# Mutating a minibinder against an Entamoeba phosphatase

The starting design was an 85-residue minibinder that rested two helices, a strand and its N-terminal loop against a putative dual specificity protein phosphatase from Entamoeba.

Target sequence: MDNDSLKQQRNCLKSTQTKVTAIDGKIHFEKSGEIIGSSQQQTFGFVVDNSPDIVANEIISNLYLGSQDCVTNKMYLHSLGIKHILCVAPLIPSLFPNEFDYKNIELLDLPSFNIKPLMNECIDYIDLCLNQEEAVICHCNAGVSRSATVVIAYLILKKKMSFTEAYNLVKQKRPSIKPNDGFLLYLKMLNQQNLIQKA

Starting binder sequence: MDLETVSEESLRRLARRLESLEIRRTPDGDIDIEAVLRGSRARFRQSNVKEPAALRALRAILDAILIYIHEAEEEEEARADEARR

Predicted starting complex, target first:
């Protein structure tokens, strides 16, 4: 009886709720096909966008940051001298595999997502490209959270910048960035580790 | 890293959990996208999407589904750990 009540309450709160984002940005929750609530809270990285964001921003020499729209035009990529494409979002195809070197590392734009195990691979790839003096673009869907976090982490870990310096540089070059709160916490922890290692 | 490994894992997670994915044209010429998950029957949809934004809308839905699956898998693992105690 008590266990059955707890299981039913758990199903109502955990297993049956689905976040649904309408085109107007409203979020509602459904249970078994019925709407059970709503919220105005913006979803994780979800953006209804009727216009492409085609401009890649150079953050430092040879390191570019952008959205999925920056990597659909090979003439544009060649005009920037890009040779490497680091995609950090799932299920985005590598459109020109004979023209560019692709690295795909799938991050979820979720504050509780543990980005740390995958970050070293992202950082090492960028560092390899830049040490060869070859341009790399880091991108996700919108270029605001996942890929921005990777680039900021690179600046902290490899260029030895503070969190504030790295964040402000990237924000200046690409004003649209907004890493989710969990990623911001992760980046601030990197800053603390970086300061300890300088001792 | 194998180029297949990263993308294939996300596809496998989707295939295990996805009951249906529908892309329909509305009478007004817009696009409706709806995905339904197995078991929970959780629904993810975007309605009245303009055609130039359809691919972005689909990718946003797939992102949301992968997040949902990730959270569900973490709950299942936590329950399994408690059961072993």
């Amino acid at each position: 009886m008590d266990n059955d009540s707890l299981k039913q309450q758990r199903n109502c709160l955990k297993s049956t709720q689905t976040k649904v984002t309408a085109i107007d940005g409203k979020i509602h929750f459904e249970k078994s096909g019925e709407i059970i609530g709503s919220s105005q809270q913006q979803t994780f990285g979800f953006v209804v966008d009727n216009s492409p964001d085609i401009v890649a921003n150079e953050i430092i020499s040879n390191l570019y940051l952008g959205s999925q729209d920056c990597v659909t035009n090979k003439m544009y990529l060649h005009s920037l001298g890009i040779k490497h494409i680091l995609c950090v979002a799932p299920l985005i195809p590598s459109l020109f595999p004979n023209e560019f070197d692709y690295k795909n590392i799938e991050l979820l734009d979720l504050p509780s997502f543990n980005i740390k195990p995958l970050m070293n691979e992202c950082i090492d790839y960028i560092d390899l490209c830049l040490n060869q003096e070859e341009a790399v673009i880091c991108h996700c869907n919108a270029g605001v959270s996942r890929s921005a976090t990777v680039v900021i982490a690179y600046l902290i870990l490899k260029k030895k910048m503070s969190f504030t310096e790295a964040y402000n540089l990237v924000k200046q070059k690409r004003p649209s960035i907004k890493p989710n709160d969990g990623f911001l916490l992760y980046l601030k922890m990197l800053n603390q580790q970086n300061l300890i290692q300088k001792a | 890293m194998d180029l297949e490994t990263v993308s294939e894992e996300s596809l496998r997670r989707l295939a295990r959990r996805l009951e249906s994915l529908e892309i329909r044209r509305t009478p007004d010429g817009d696009i409706d996208i709806e995905a339904v998950l197995r078991g929970s029957r959780a629904r993810f949809r975007q309605s009245n999407v303009k055609e130039p934004a359809a691919l972005r809308a689909l990718r946003a839905i797939l992102d949301a589904i992968l997040i949902y699956i990730h959270e569900a898998e973490e709950e299942e693992e936590a329950r399994a750990d408690e059961a072993r105690r």

Binder helix 2 supplied much of the interface. Its R56 and D63 formed salt bridges with target D69 and R146, while L62, L66, I67 and H70 covered a hydrophobic surface made of target P90, L91, L108, L110 and F113. Helix 1 and the preceding loop lay near target L91 and E106, and strand 3 reached target T18, E30 and F46.

All structures and binding effects described here come from computation, not experiment. Each design was made by mutating the best binder so far, called the parent.

## L66M

Binder L66, in helix 2, packed against target P90. Compared with the parent, the L66M variant won on predicted affinity. Methionine reached both target P90 and L91, and in the shifted pose binder R59 packed against target Q68. The longer, more flexible side chain probably followed this hydrophobic surface better than branched leucine. L66M was carried forward.

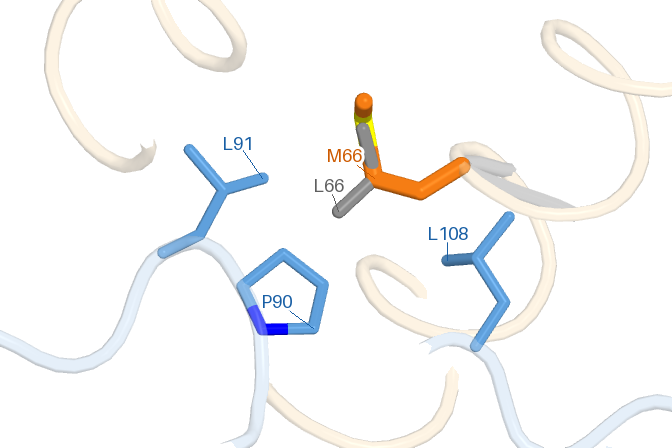
L66M beside target P90, L91 and L108, with the old side chain gray, the new one orange and target residues blue. Dashes in these pictures mark polar contacts in a single prediction; only those that persist from model to model count as bonds in the text.

## R56Y

Binder R56, in helix 2, paired with target D69 and hydrogen-bonded to the backbone of target D49 and N50. The R56Y mutation was predicted to compromise affinity. Tyrosine lay against target P52 and D69 and hydrogen-bonded to D69 and the D53 backbone. These neutral contacts apparently could not replace the salt bridge, and arginine stayed.

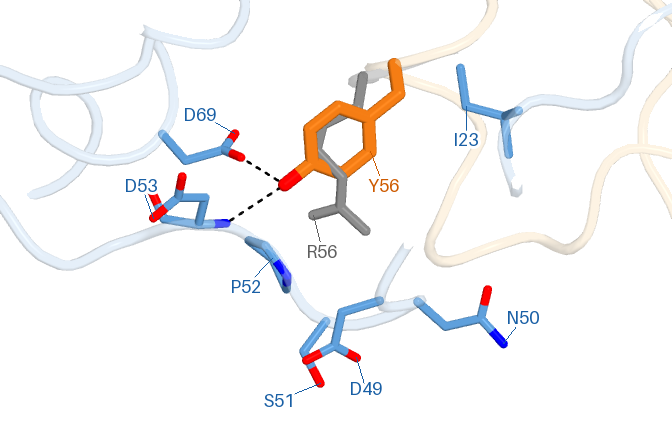
R56Y with target D49, N50, P52, D53 and D69.

## I61L + H70L

In binder helix 2, I61 touched target I23, and H70 rested on target L108 and F113. After I61L + H70L, the binder was expected to hold the target far more loosely than the parent did. No reliable pose emerged, so there were no new contacts to interpret and neither mutation could be singled out. Both were dropped.

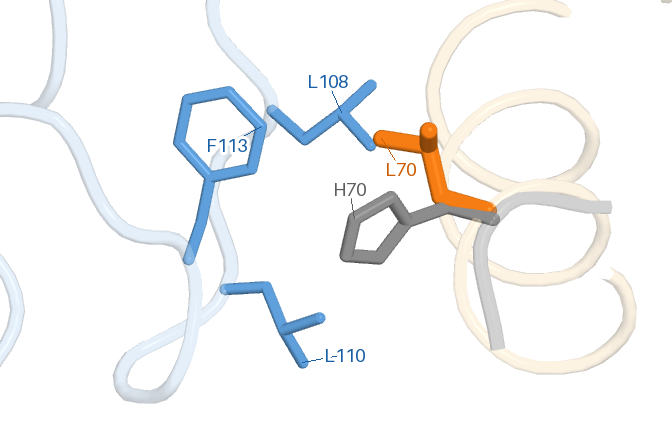
H70L overlaid on the parent's pose, with target L108, L110 and F113.

## F44Y + K50E

Binder F44, in strand 3, touched target T21, while loop residue K50 had no steady partner. When F44Y + K50E was modeled, the stability of the complex was essentially unaffected. Tyrosine kept target T21 and added target F46. As the pose shifted, binder A64 also met target F46, but binder S10 left target L91. Gains and losses may have canceled, and the parent was retained.

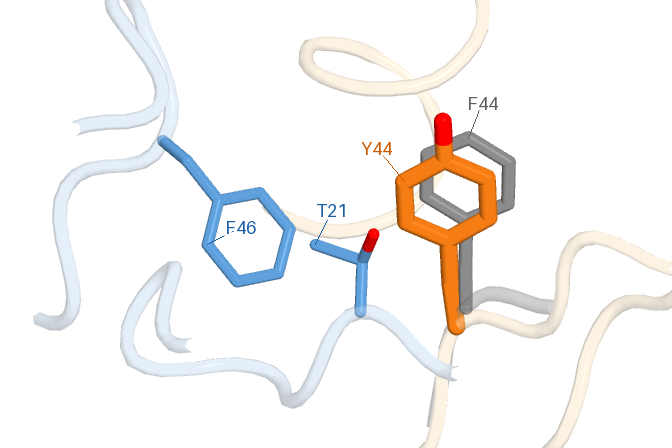
F44Y with target T21 and F46.

## R56M + D63G

Binder R56 and D63 tied helix 2 to target D69 and R146 through salt bridges, and D63 also hydrogen-bonded to target N141. With R56M + D63G applied, contact with the target was predicted to weaken greatly. The binder could not be placed with confidence. Removing both charges was a plausible cause, although glycine may also have loosened the helix. The pair was discarded.

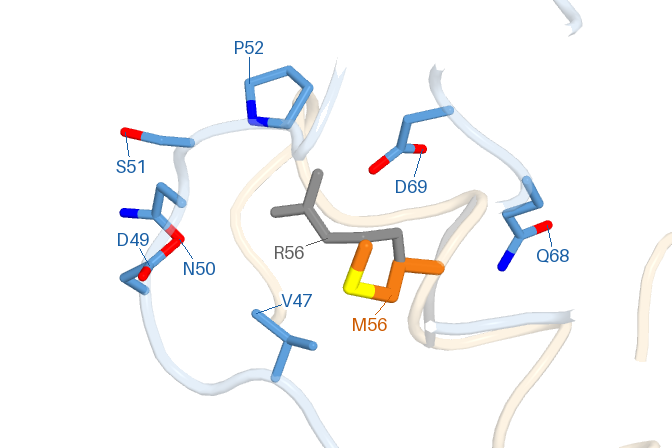
R56M overlaid on the parent's pose, with target D49, N50, Q68 and D69.

## L14E

Binder L14, in helix 1, only grazed target L91. Against the parent, the L14E variant lost heavily on predicted affinity and gave no dependable pose. So slight a contact hardly explained the loss. Leucine may have supported the binder's own fold, or a charge may have been costly in these nonpolar surroundings. Leucine was kept.

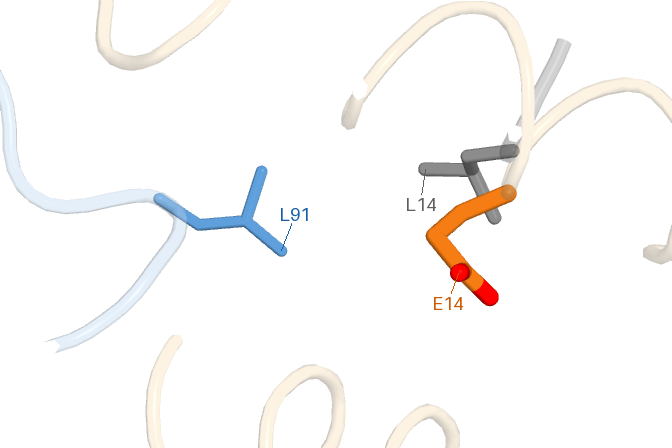
L14E beside target L91.

## M1L + E71V

Binder M1, in the N-terminal loop, had no lasting target contact, and E71, in helix 2, lay against target L110. Together, M1L + E71V boosted computed affinity. L1 likewise found no steady partner, V71 only brushed target L110, and binder S10 lost its packing against target L91 as the pose moved.

These contacts did not explain the gain, though removing a charge beside a hydrophobic residue may have helped. Both mutations entered the parent.

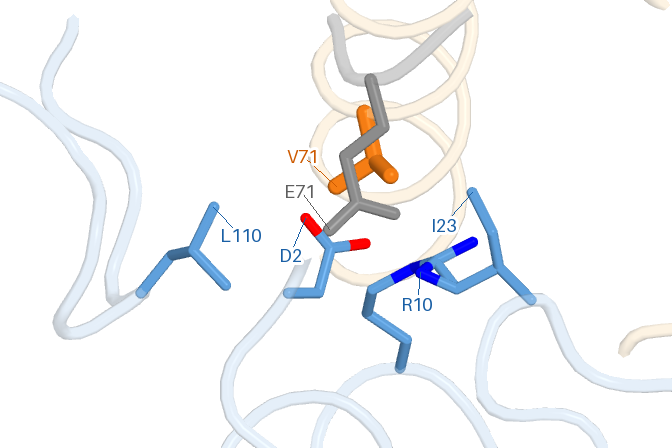
E71V with target D2, R10, I23 and L110.

## E9D + R59L

Binder E9, in helix 1, made no steady contact, while R59, in helix 2, hydrogen-bonded to target Q68. After E9D + R59L, the binder was predicted to grip the target more tightly than the parent did.

D9 remained unengaged, but L59 settled against target Q68, I92 and P93. Binder S10 regained target L91, and binder D63 traded its hydrogen bond to target N141 for packing. Leucine plausibly suited the largely nonpolar patch better than arginine, although it was not tested alone. Both mutations were carried forward.

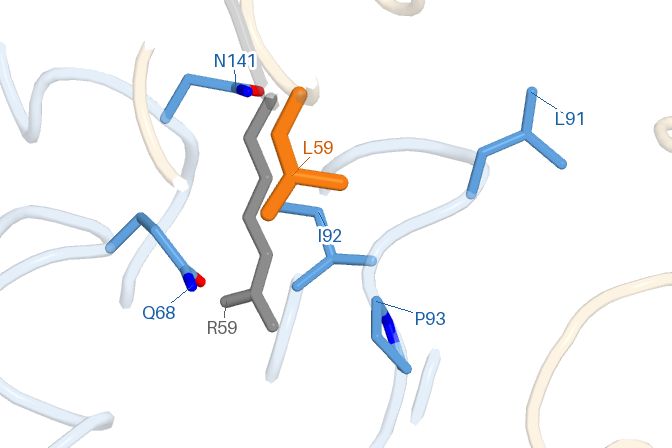
R59L with target Q68, L91, I92, P93 and N141.

## Q46V

Binder Q46, in strand 3, touched target V48. When Q46V was modeled, the complex was stabilized. Valine contacted both target F46 and V48, and its neighbors engaged as well: binder R41 met target Q41, binder F44 met target F46, and binder R45 formed a backbone hydrogen bond with that same residue.

Valine is hydrophobic and favors extended backbones, so it probably improved both packing and pairing with the target's strand. This design became the parent.

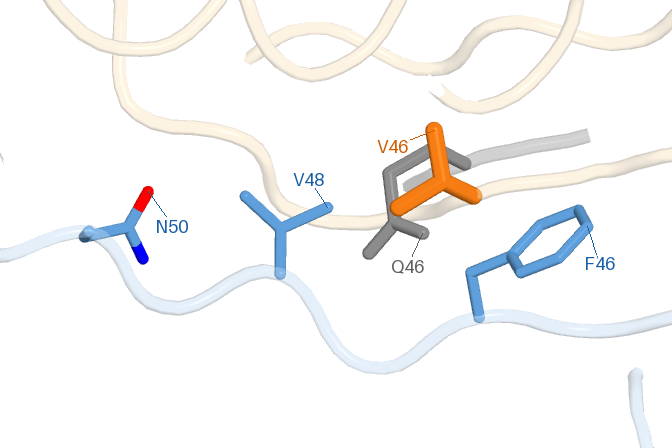
Q46V with target F46, V48 and N50.

## F44H

Binder F44, in strand 3, now sat against the rings of target F44 and F46. With F44H, contact with the target was expected to weaken. Histidine held no steady partner, and binder R43 lost its backbone pairing with target Q42, although the strand gained contacts with target T18 and E30. The smaller, more polar ring seemed a poor match for the aromatic cluster, and phenylalanine stayed.

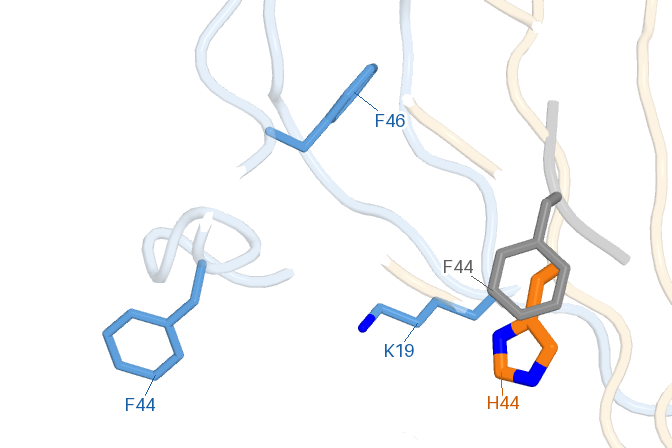
Binder F44H with target K19, F44 and F46.

## R56K

Binder R56 still linked helix 2 to target D69 and the backbone of target D49. Against the parent, the R56K variant roughly tied on predicted affinity. Lysine preserved both interactions and touched target V48, while binder R41 lost target Q41. Taken with R56Y, this suggested that positive charge mattered more here than the exact shape of arginine. The parent was unchanged.

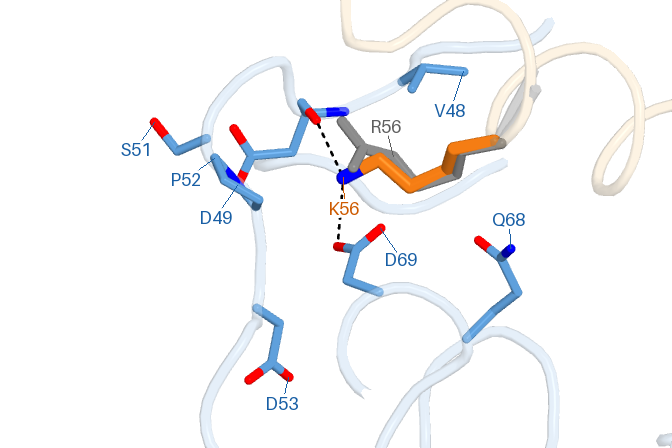
R56K with target V48, D49 and D69.

## T5R + M66H

Binder T5, in the N-terminal loop, touched target S94 and hydrogen-bonded to its backbone, while M66, in helix 2, covered target P90 and L91. The T5R + M66H pair severely compromised predicted affinity. R5 touched target S94 without the hydrogen bond, and H66 contacted target P90 and L108 but not L91. Either the missing bond or a polar ring on the hydrophobic patch could have been responsible. Neither mutation was kept.

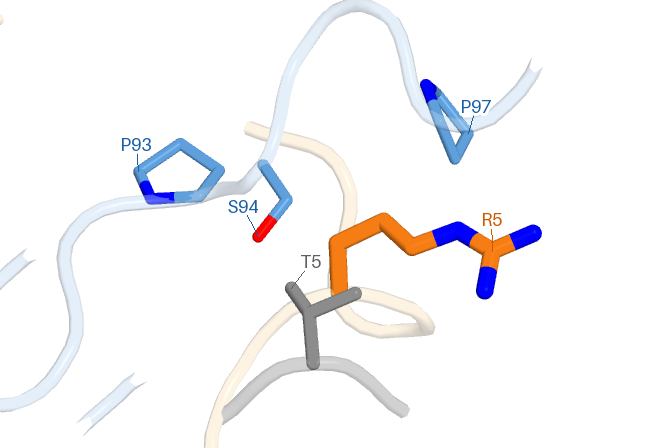
T5R with target P93, S94 and P97.

## D63E

Binder D63, in helix 2, lay against target N141 and paired with target R146. After D63E, the modeled binder held on far more loosely than the parent. Glutamate kept the salt bridge and hydrogen-bonded to target N141, but the pose moved. Binder L1 and T5 left target P93 and S94, while binder S7 and R13 found target L91 and E106.

The extra methylene probably preserved the charge pair at the expense of the wider fit. Aspartate was retained.

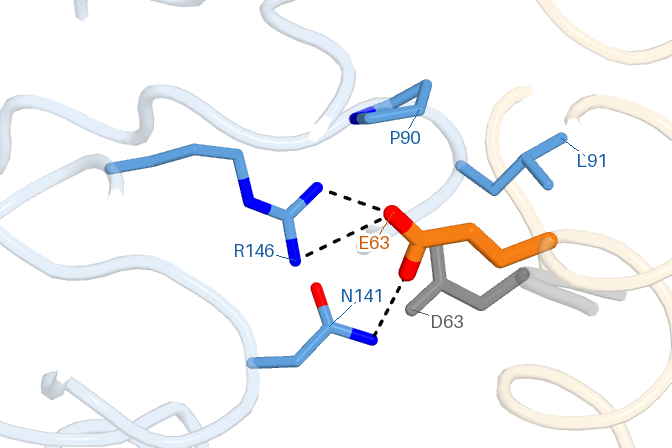
D63E with target P90, L91, N141 and R146.

## S10R + V71L

Binder S10, in helix 1, touched target L91 and hydrogen-bonded to target E106, while V71, in helix 2, skimmed target L110. When S10R + V71L was modeled, the complex was destabilized. R10 reached target N104 and formed a salt bridge with E106, and L71 packed against target L110, but binder L1 and T5 lost target P93 and S94. The larger side chains may have displaced the binder, and both were set aside.

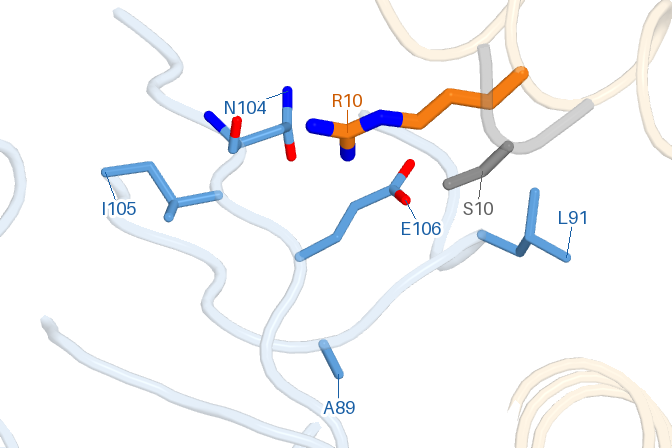
S10R with target L91, N104 and E106.

## R56M + M66L

In binder helix 2, R56 engaged target D49 and D69, and M66 covered target P90 and L91. With R56M + M66L applied, binding was predicted to weaken sharply. M56 touched only target Q68, whereas L66 kept both hydrophobic partners. The lost salt bridge was a likely contributor, but this design also reversed the favorable L66M mutation, so the two costs could not be separated. The parent stood.

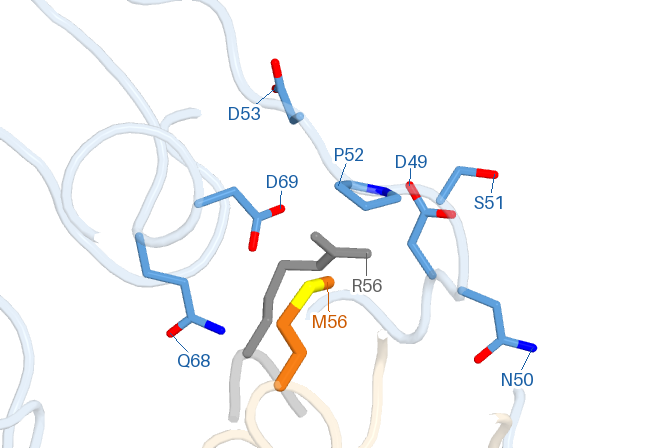
R56M with target D49, Q68 and D69.

## S47V + A53V

Binder S47, in the loop after strand 3, had no steady contact, and A53, in helix 2, rested against target N50. Against the parent, S47V + A53V lost by a wide margin on computed affinity. V47 grazed target V20 and T21, V53 scarcely met target N50, and binder L1 and T5 left target P93 and S94. Added bulk or valine's low helix propensity may have disturbed the fit. Neither mutation was adopted.

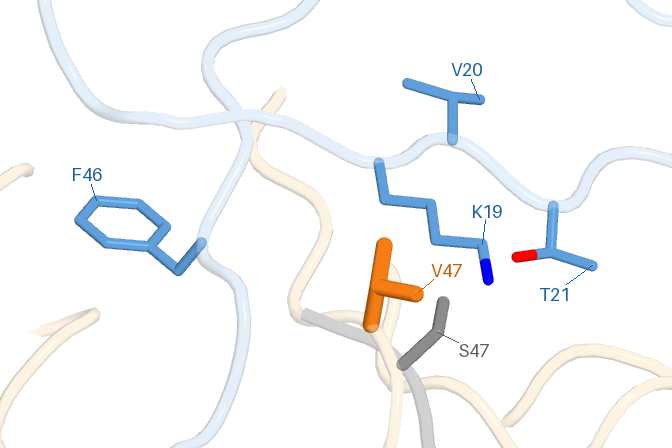
S47V with target K19, V20, T21 and F46.

## Y68E

Binder Y68, in helix 2, leaned on target F44. The Y68E mutation largely spared predicted affinity. Glutamate still touched target F44, although binder R41 lost target Q41 and binder K50 lost its backbone hydrogen bond to target N50. An aromatic ring therefore seemed dispensable here, but with no clear gain the parent was kept.

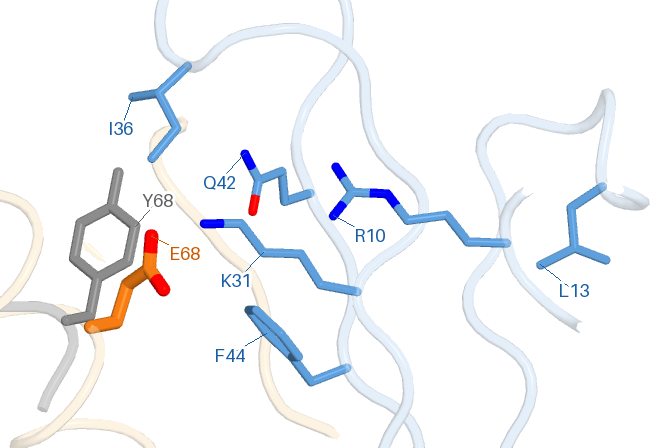
Y68E with target R10, L13, Q42 and F44.

## L14K + A64E

Binder L14, in helix 1, lightly touched target L91, and A64, in helix 2, sat against target F46. After L14K + A64E, the binder was expected to hold the target much more loosely than the parent did. K14 packed against target L91 and paired with target E106, while E64 paired with target K19 instead of packing against F46. Binder L1 and T5 again lost their partners.

The new salt bridges apparently did not repay the cost of charging two nonpolar positions. Both mutations were dropped.

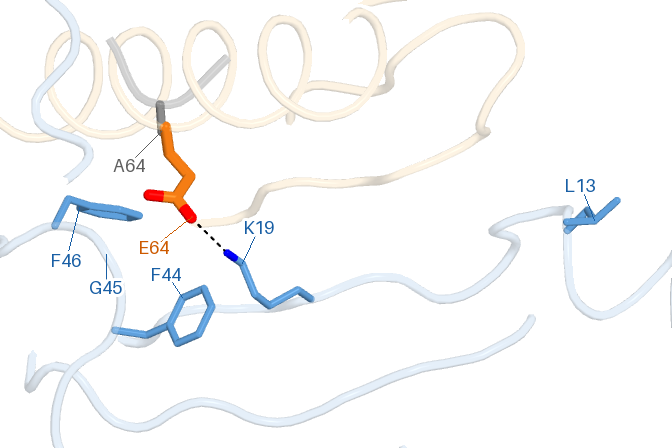
A64E with target K19, F44 and F46.

## M1L + E9D + Q46V + R59L + L66M + E71V

The best design overall was the parent established by Q46V. With these six mutations, it was predicted to bind far better than the starting design, and its interface was modeled with confidence.

Final binder sequence: LDLETVSEDSLRRLARRLESLEIRRTPDGDIDIEAVLRGSRARFRVSNVKEPAALRALLAILDAIMIYIHVAEEEEEARADEARR

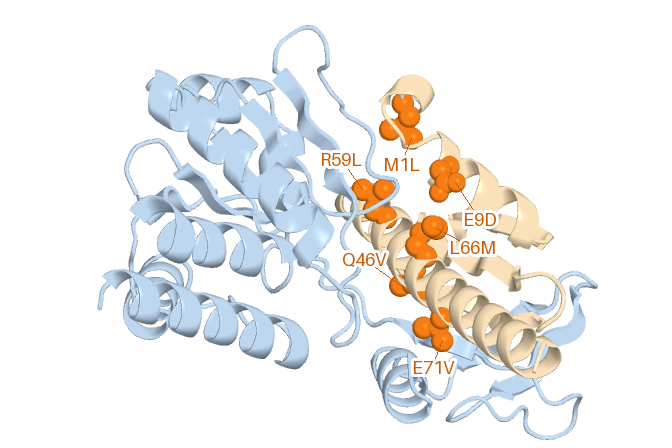
The final complex, with the target pale blue, the binder pale orange and side chains that differ from the start as orange spheres.

## What the target wants from a binder

The predictions favored a helix combining hydrophobic packing with two salt bridges. Binder position 56 needed a positive side chain, arginine or lysine, facing target D69, and position 63 needed the short reach of aspartate toward target R146. Methionine was preferred at binder position 66, over target P90 and L91. Leucine at 59, beside target I92, was also favored, though only as part of a pair.

Along strand 3, the models favored backbone pairing with target Q42, F44 and F46, supported by valine at binder position 46 and phenylalanine at 44, where tyrosine was tolerated in an earlier double mutant. Binder position 68 was permissive enough to accept glutamate.

The predictions argued against neutralizing binder position 56, lengthening 63, placing histidine at 44 or charging 14. Paired mutations gave less specific warnings against enlarging binder S10, S47, A53 and A64, or replacing T5, I61 and H70. Several designs with weaker predicted binding gained salt bridges while the N-terminal loop lost target P93 and S94, which suggested that a new contact was worth little unless the rest of the interface stayed seated.